# Replacements in an antibody Fv directed at a Rhizobiaceae phosphatase-like domain

The target was the beta-lactamase hydrolase-like protein phosphatase-like domain-containing protein from Rhizobiaceae.

Target sequence: MSIRSIDPSFHVTGQIKPQELQAIAELGFKAVVCMRPDKEGFFQPAFDEIANSAREVGLDAHYLPVVPGSISFDQARELKAIISRQSGPILAYCASGQRCAAAYDLAKRVP

Starting Fv, numbered sequentially along each chain: VH: QVQLVQSGAEVKKPGASVKVSCKAFGYTLIEYNIHWVRQAPGQGLEWVGWIRPRDGETNYAQKFQGRVTMTRDTSISTAYMELSRLRSDDTAVYYCARLDEDDTSLDIWGQGTMVTVSS VL: DIQMTQSPSSVSASVGDRVTIACRASESVYRALNWYQQRPGKAPQLLIYAADDLESGVPSRFSGSGSGTDFTLTINSLQPEDFATYYCQQDLYYPYTFGGGTKLEIK

The predicted pose of the binder on its target:
Amino acid sequence: MSIRSIDPSFHVTGQIKPQELQAIAELGFKAVVCMRPDKEGFFQPAFDEIANSAREVGLDAHYLPVVPGSISFDQARELKAIISRQSGPILAYCASGQRCAAAYDLAKRVP
Amino acid sequence: QVQLVQSGAEVKKPGASVKVSCKAFGYTLIEYNIHWVRQAPGQGLEWVGWIRPRDGETNYAQKFQGRVTMTRDTSISTAYMELSRLRSDDTAVYYCARLDEDDTSLDIWGQGTMVTVSS
Amino acid sequence: DIQMTQSPSSVSASVGDRVTIACRASESVYRALNWYQQRPGKAPQLLIYAADDLESGVPSRFSGSGSGTDFTLTINSLQPEDFATYYCQQDLYYPYTFGGGTKLEIK
């Protein structure tokens, strides 16, 4: 798992696994945001599996799927809302993290 | 050894259709999306679209929408691209390539299939 | 569509030289930028993904840098086998788009 910091509040990574949620919590993250639509990749864990593992370790889990090239203002606004409600850093993931970075940049520009 | 092997060169007349095959070796076809990219003689690379072999879902570049159909036969580990109503400016080498979903790069390419459209 | 502009369109250099190739995206693609090498008569081959990560088996004389809109491929200590055309490609937005290519000729 290779995590890239965009800023102190928002970090991105590629696909995560249920068994990594404990380590994610120990690194100090407060929530994970899944920006990868279910069934996009053959080996991709379903979001429900990630959410169940997150619950077990006290992490919030949010499903905000973004198809490549389809980042909308509504999705960016929802991401902004998720960030503003957290008391600490968020880890967002998709296949490689790049959609997450794009969505966050848009989220910073919406009211 | 992981590789994609494509069907041989085709010569077609305007208005015809062509169907290019892309057979996967050394991995399971349904594990990766297959992208199609073309290159006109002496020109750069142009993305045509992709197919997800697991379920047959496709995504085509808008300029090919309505003329391209991508299919697969998982029993023989083969993806296909069919282009209809051929024009002379469809003359190109057509490549299939495998998408690595983890880094979204095209990591394995077929050898290419030359399609020549001439009257 | 995201336009990818490469410069120069061609370059002639000697074995041992350092060569840099620029790629500019019409909008930010963050780090979603790949580099491919295409030798004459051959399929493209992946060199670099995610702006600066080397594909397995690619010689360390190749490196990538940049993020956002401006990217660079660098070849240190050019070798005879590096004669090829190099393409950048963004993979953040559909359609995927390629730069126009940079043809590297060895003197």

The structures, and every gain, loss or tie described here, were computed rather than measured.

## Heavy-chain R52K and light-chain Y30M

This candidate was predicted to lose affinity relative to the starting Fv, which remained the working design. Light-chain Y30 had rested on target helix residues A101, A102 and D105, giving D105 a hydrogen bond that methionine cannot donate. Heavy-chain R52 had only grazed target K39 and E40. The candidate could not be placed reliably, so its contacts were unknown.

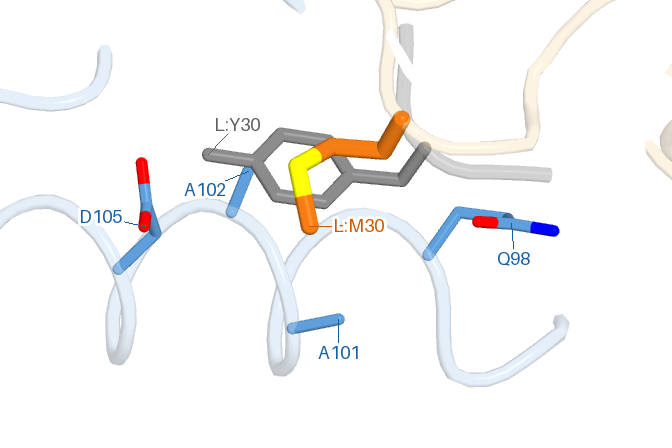
Light-chain Y30M, with the old side chain in gray, the new one in orange, and target Q98, A101, A102 and D105 in blue. Each close-up shows one of several predicted models, with close polar atoms joined by dashes; the text goes by what most predictions agree on, which may be fewer bonds.

## Heavy-chain I30L and light-chain Y94M

In the prediction, this variant looked like a worse binder than the working design. Heavy-chain I30 had lain against target F42, and light-chain Y94 against target P68. Aromatic rings sit well on proline, so removing the tyrosine may have hurt, but there was no trustworthy model to check.

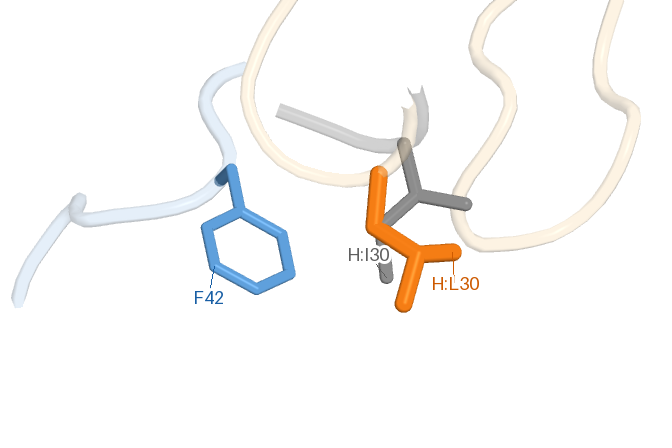
Heavy-chain I30L beside target F42.

## Heavy-chain D102S and light-chain Y30R

Here the computed binding was weaker than that of the working design. Heavy-chain D102 had merely brushed target A95 and S96. Arginine at light-chain 30 could in principle have paired with target D105, but no dependable arrangement emerged to show that it made up for the tyrosine.

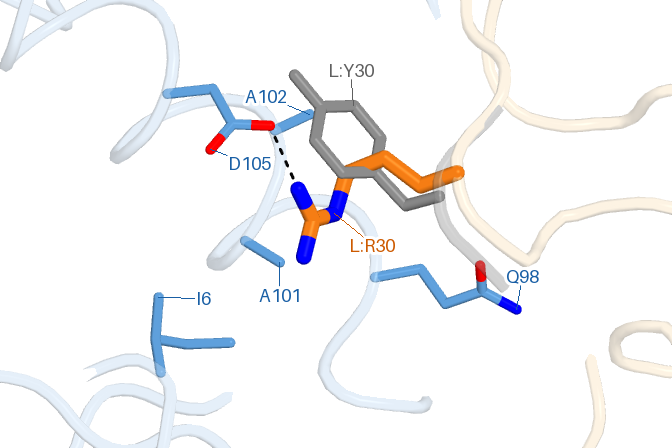
Light-chain Y30R with target I6, Q98, A101, A102 and D105.

## Heavy-chain E101K and light-chain Y30E

The computed verdict on this pair was detrimental. Heavy-chain E101 had formed a salt bridge with target R36 while sitting near target E40, so lysine risked trading one repulsion for another. Glutamate at light-chain 30 may also have been repelled by target D105, although the binding geometry remained uncertain.

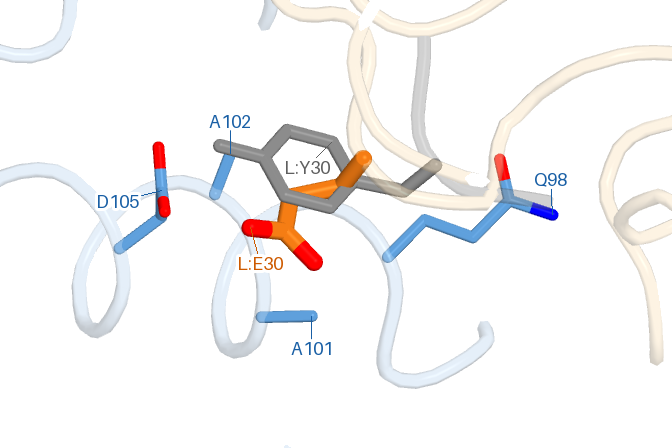
Light-chain Y30E with target Q98, A101, A102 and D105.

## Heavy-chain E101W and T104R

This candidate probably bound less well than the working design, according to the modelling. Tryptophan could not keep the salt bridge to target R36, and arginine added bulk where heavy-chain T104 had skimmed target A95 and S96. Without a convincing complex, either explanation was conjecture.

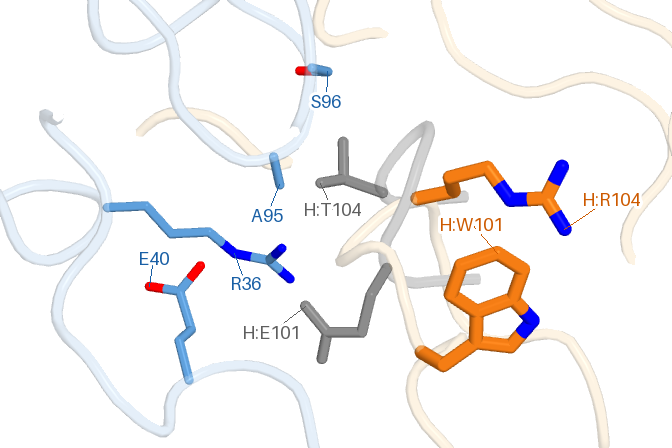
Heavy-chain E101W and T104R with target R36, E40, A95 and S96.

## Light-chain Y30V and R31Y

This variant gained predicted affinity, and both replacements entered the working design. Valine gave up target D105 but still covered A101 and A102. Light-chain R31 had hydrogen-bonded through its backbone to target Q98, but held a positive charge beside target R4. Tyrosine instead lay against target R4, V12, Q98 and A101 and hydrogen-bonded to the G97 backbone.

Target R4 also acquired a salt bridge with light-chain D52 and a hydrogen bond with the light-chain A50 backbone. Heavy-chain T104 met target S96, heavy-chain E101 no longer crowded target E40, and light-chain L92 left target R99. Relieving the repulsion at R4 plausibly helped, though neither replacement was tested alone.

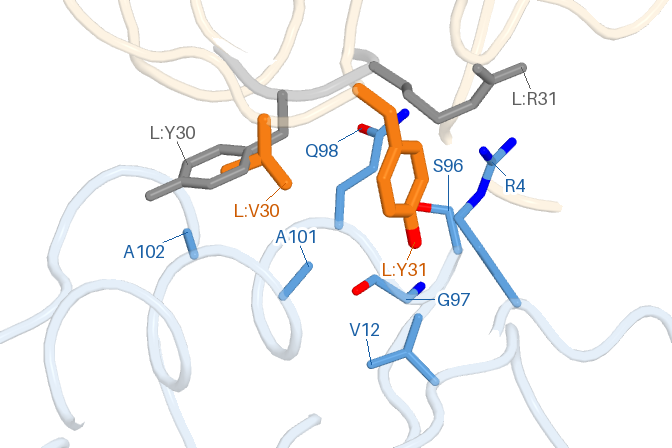
Light-chain R31Y and Y30V with target R4, V12, G97, Q98, A101 and A102.

## Heavy-chain I30V and light-chain Y94H

As modelled, this candidate looked like a poorer binder than the new working design. Valine still touched target F42, while histidine met target G69 instead of P68. The contacts of heavy-chain T104 with target S96, light-chain Y31 with target V12 and light-chain A50 with target R4 disappeared, suggesting that the smaller side chains seated the Fv less snugly.

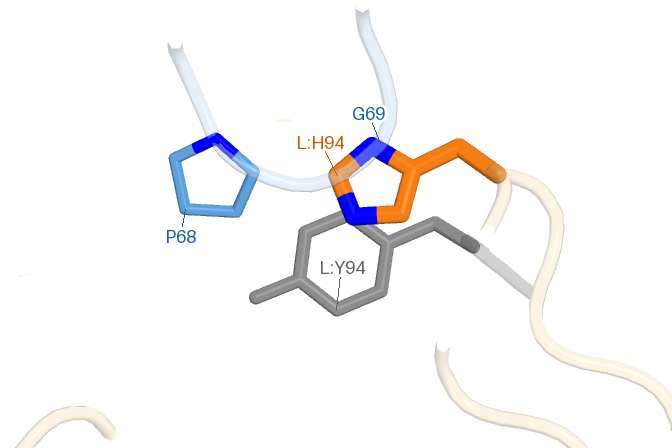
Light-chain Y94H beside target P68 and G69.

## Heavy-chain E31F and light-chain Y31D

Predicted binding for this pair was far weaker than that of the working design. Phenylalanine kept the contacts with target F42 and F43. Aspartate formed a salt bridge with target R4, but the tyrosine's broad packing and its bond to target G97 vanished, and light-chain A50 and D52 both released R4. The new charge pair apparently could not substitute for the ring.

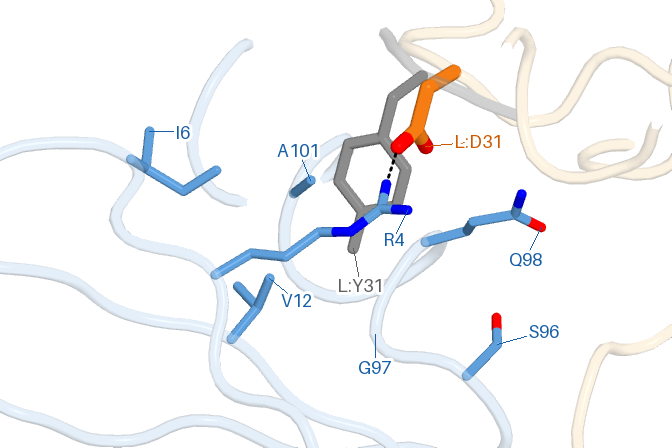
Light-chain Y31D with target R4, V12, G97, Q98 and A101.

## Heavy-chain E31Y and D103Y

The prediction judged these replacements detrimental, leaving the working design unchanged. Heavy-chain Y31 stayed on target F42 and F43. Heavy-chain D103 had lacked a stable partner, whereas Y103 lay against target E40, P68 and A95 and hydrogen-bonded to the E40 backbone. Light-chain L92 added a backbone hydrogen bond with target G69. These richer contacts did not explain the decline.

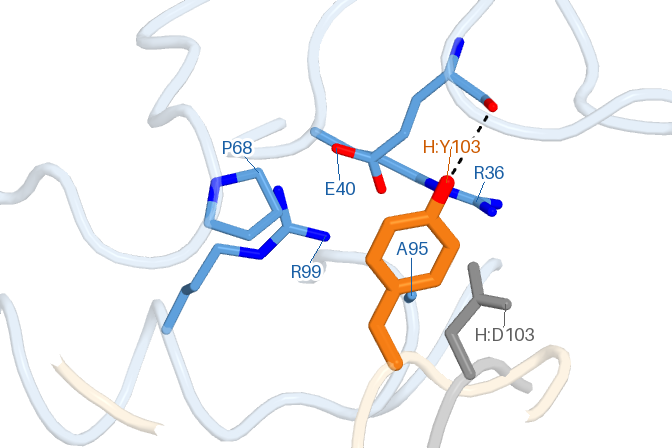
Heavy-chain D103Y with target R36, E40, P68, A95 and R99.

## Heavy-chain E31I and light-chain D91R

By computation, this variant probably bound the target better, and it became the working design. Isoleucine offered target F42 and F43 a nonpolar partner in place of an acid. Light-chain D91 had scarcely reached target Q98 and R91 made no lasting contact, so any contribution from it was presumably indirect.

Heavy-chain D103 gained a salt bridge with target R99, light-chain V30 reached target D105, and light-chain Y93 met target I71. In exchange, heavy-chain T104 left target S96, light-chain Y31 left target V12, and light-chain A50 lost its bond to target R4. The credit could not be divided between the replacements.

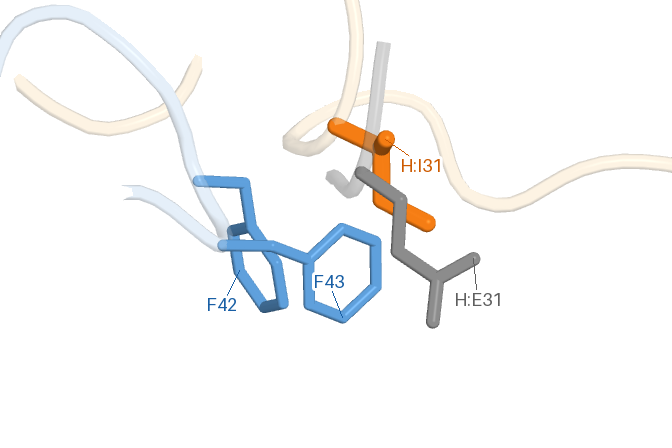
Heavy-chain E31I beside target F42 and F43.

## Heavy-chain R52Y and light-chain Y31L

This candidate lost predicted affinity and was set aside. Light-chain Y31 had rested on target R4, Q98 and A101, while heavy-chain R52 had been marginal at target K39 and E40. Neither new residue held a consistent contact, and the Fv sat differently on the target. The light-chain ring may have helped fix its orientation.

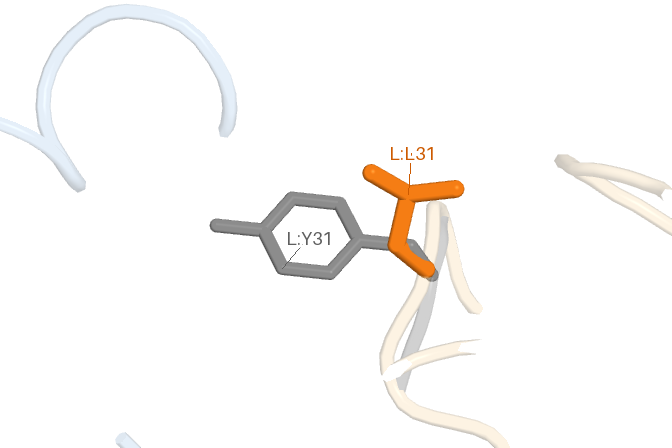
Light-chain Y31L, with the old binder laid onto the new pose and no target residue near enough to draw.

## Heavy-chain I31Y and light-chain A50Q

In the modelling, this variant looked neither better nor worse than the working design, which was retained. Tyrosine covered target F42 and F43 as isoleucine had. Light-chain Q50 hydrogen-bonded to target Q98, which alanine had hardly reached, and light-chain Y31 bonded to that residue's backbone. Light-chain V30 lost target D105, so gains and losses may have cancelled.

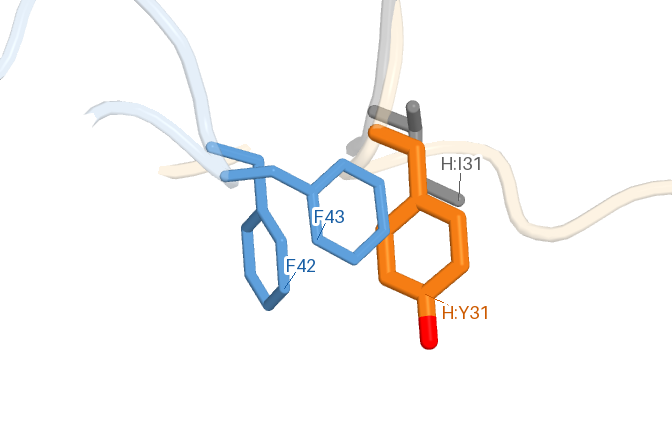
Heavy-chain I31Y beside target F42 and F43.

## Heavy-chain I31F and light-chain A50L

With these replacements, expected binding was much weaker than that of the working design. Phenylalanine still met target F42 and F43, leucine leaned on target Q98, and the heavy-chain D103 backbone bonded to Q98 too. The contacts gave no clear cause. Since the similar tyrosine and glutamine pair was tolerated, a greasy leucine beside polar Q98 was one suspect.

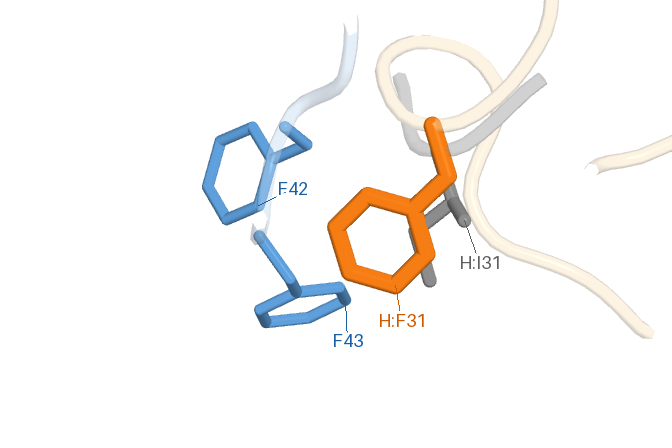
Heavy-chain I31F beside target F42 and F43.

## Heavy-chain I31E and light-chain V30Y

Restoring these starting residues to the working design was computed to be strongly detrimental. Tyrosine recovered its hydrogen bond to target D105, and glutamate still touched target F42 and F43. However, heavy-chain R54 came off target F42 and light-chain Y93 came off target I71. The isoleucine, the valine or both apparently mattered more than the recovered bond.

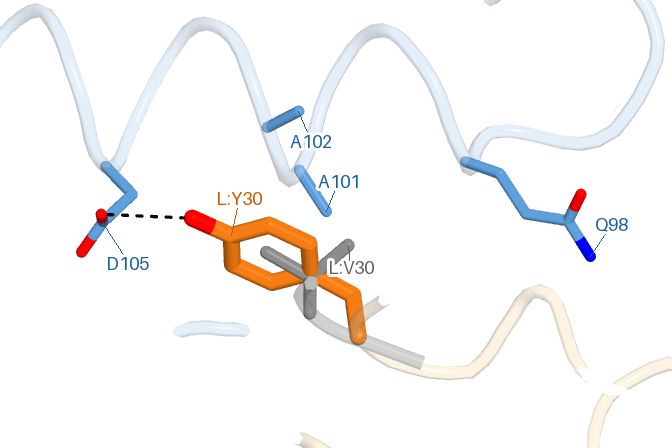
Light-chain V30Y with target Q98, A101, A102 and D105.

## Heavy-chain D103G and T104I

Going by the prediction, this candidate probably bound far worse than the working design. Heavy-chain D103, though near the negative charge of target E40, had touched target A95 and paired with R99. Glycine did neither and may have loosened the loop. Isoleucine settled against target S96, but light-chain V30 lost target A102 and D105.

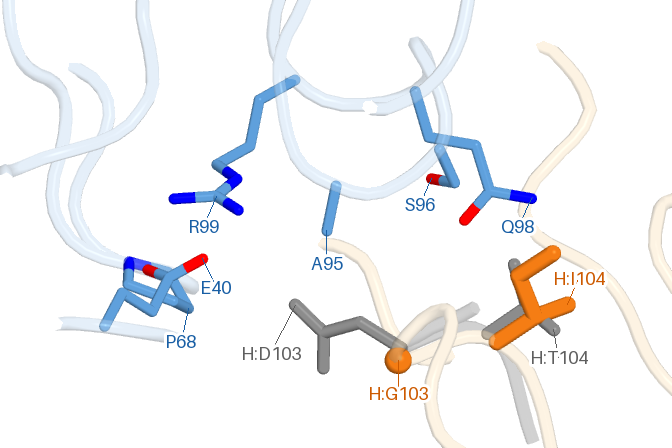
Heavy-chain D103G and T104I with target E40, A95, S96, Q98 and R99.

## Heavy-chain I30W and R54Q

This variant suffered a large predicted loss of affinity against the working design. Both new side chains still touched target F42, but glutamine lacked the arginine's hydrogen bond to the target K39 backbone. That loss, the bulk of tryptophan or both could have been responsible.

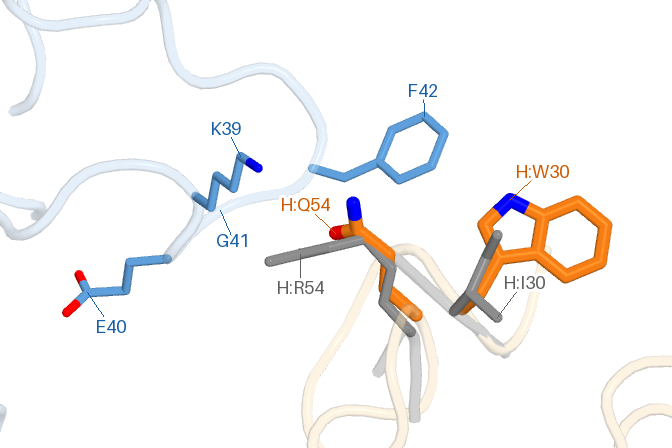
Heavy-chain R54Q and I30W with target K39, E40, G41 and F42.

## Heavy-chain E31I with light-chain Y30V, R31Y and D91R

The best design carried these four replacements. It was predicted to bind far better than the starting Fv, with moderate confidence in the modelled interface.

Final sequence: VH: QVQLVQSGAEVKKPGASVKVSCKAFGYTLIIYNIHWVRQAPGQGLEWVGWIRPRDGETNYAQKFQGRVTMTRDTSISTAYMELSRLRSDDTAVYYCARLDEDDTSLDIWGQGTMVTVSS VL: DIQMTQSPSSVSASVGDRVTIACRASESVVYALNWYQQRPGKAPQLLIYAADDLESGVPSRFSGSGSGTDFTLTINSLQPEDFATYYCQQRLYYPYTFGGGTKLEIK

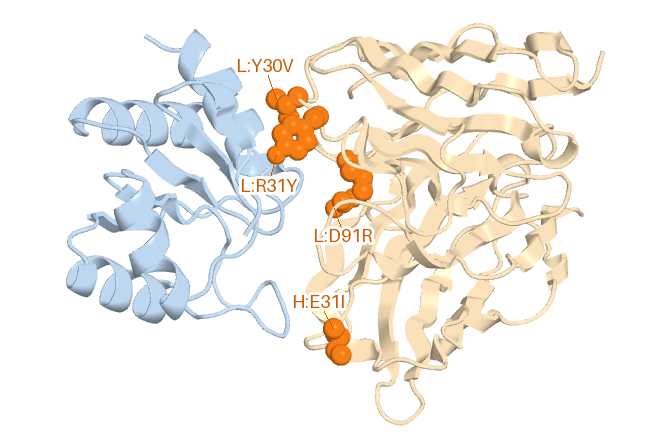
The whole final complex, with the target in pale blue, the binder in pale orange and side chains that differ from the start as orange spheres.

On the light chain, the predictions favored compact, nonpolar V30 against the target helix at A101, A102 and D105, together with aromatic Y31 across target R4, Q98 and A101. Light-chain L92 and Y93 supplied hydrophobic surface for target I71, and light-chain Y94 packed and hydrogen-bonded at target P68 and G69. Light-chain R91 had no demonstrated role of its own.

On the heavy chain, they favored branched, nonpolar I30 and I31 at the target's F42 and F43 patch, R54 donating a hydrogen bond to the target K39 backbone, and acidic D103 opposite target R99.

Because replacements came in pairs, the warnings were tentative. The predictions argued against a charged residue or leucine at light-chain 31, leucine at light-chain 50, and returning to glutamate at heavy-chain 31 with tyrosine at light-chain 30. They also disfavored every candidate that replaced light-chain Y94 or heavy-chain I30, R54 or D103, even when the replacement added contacts.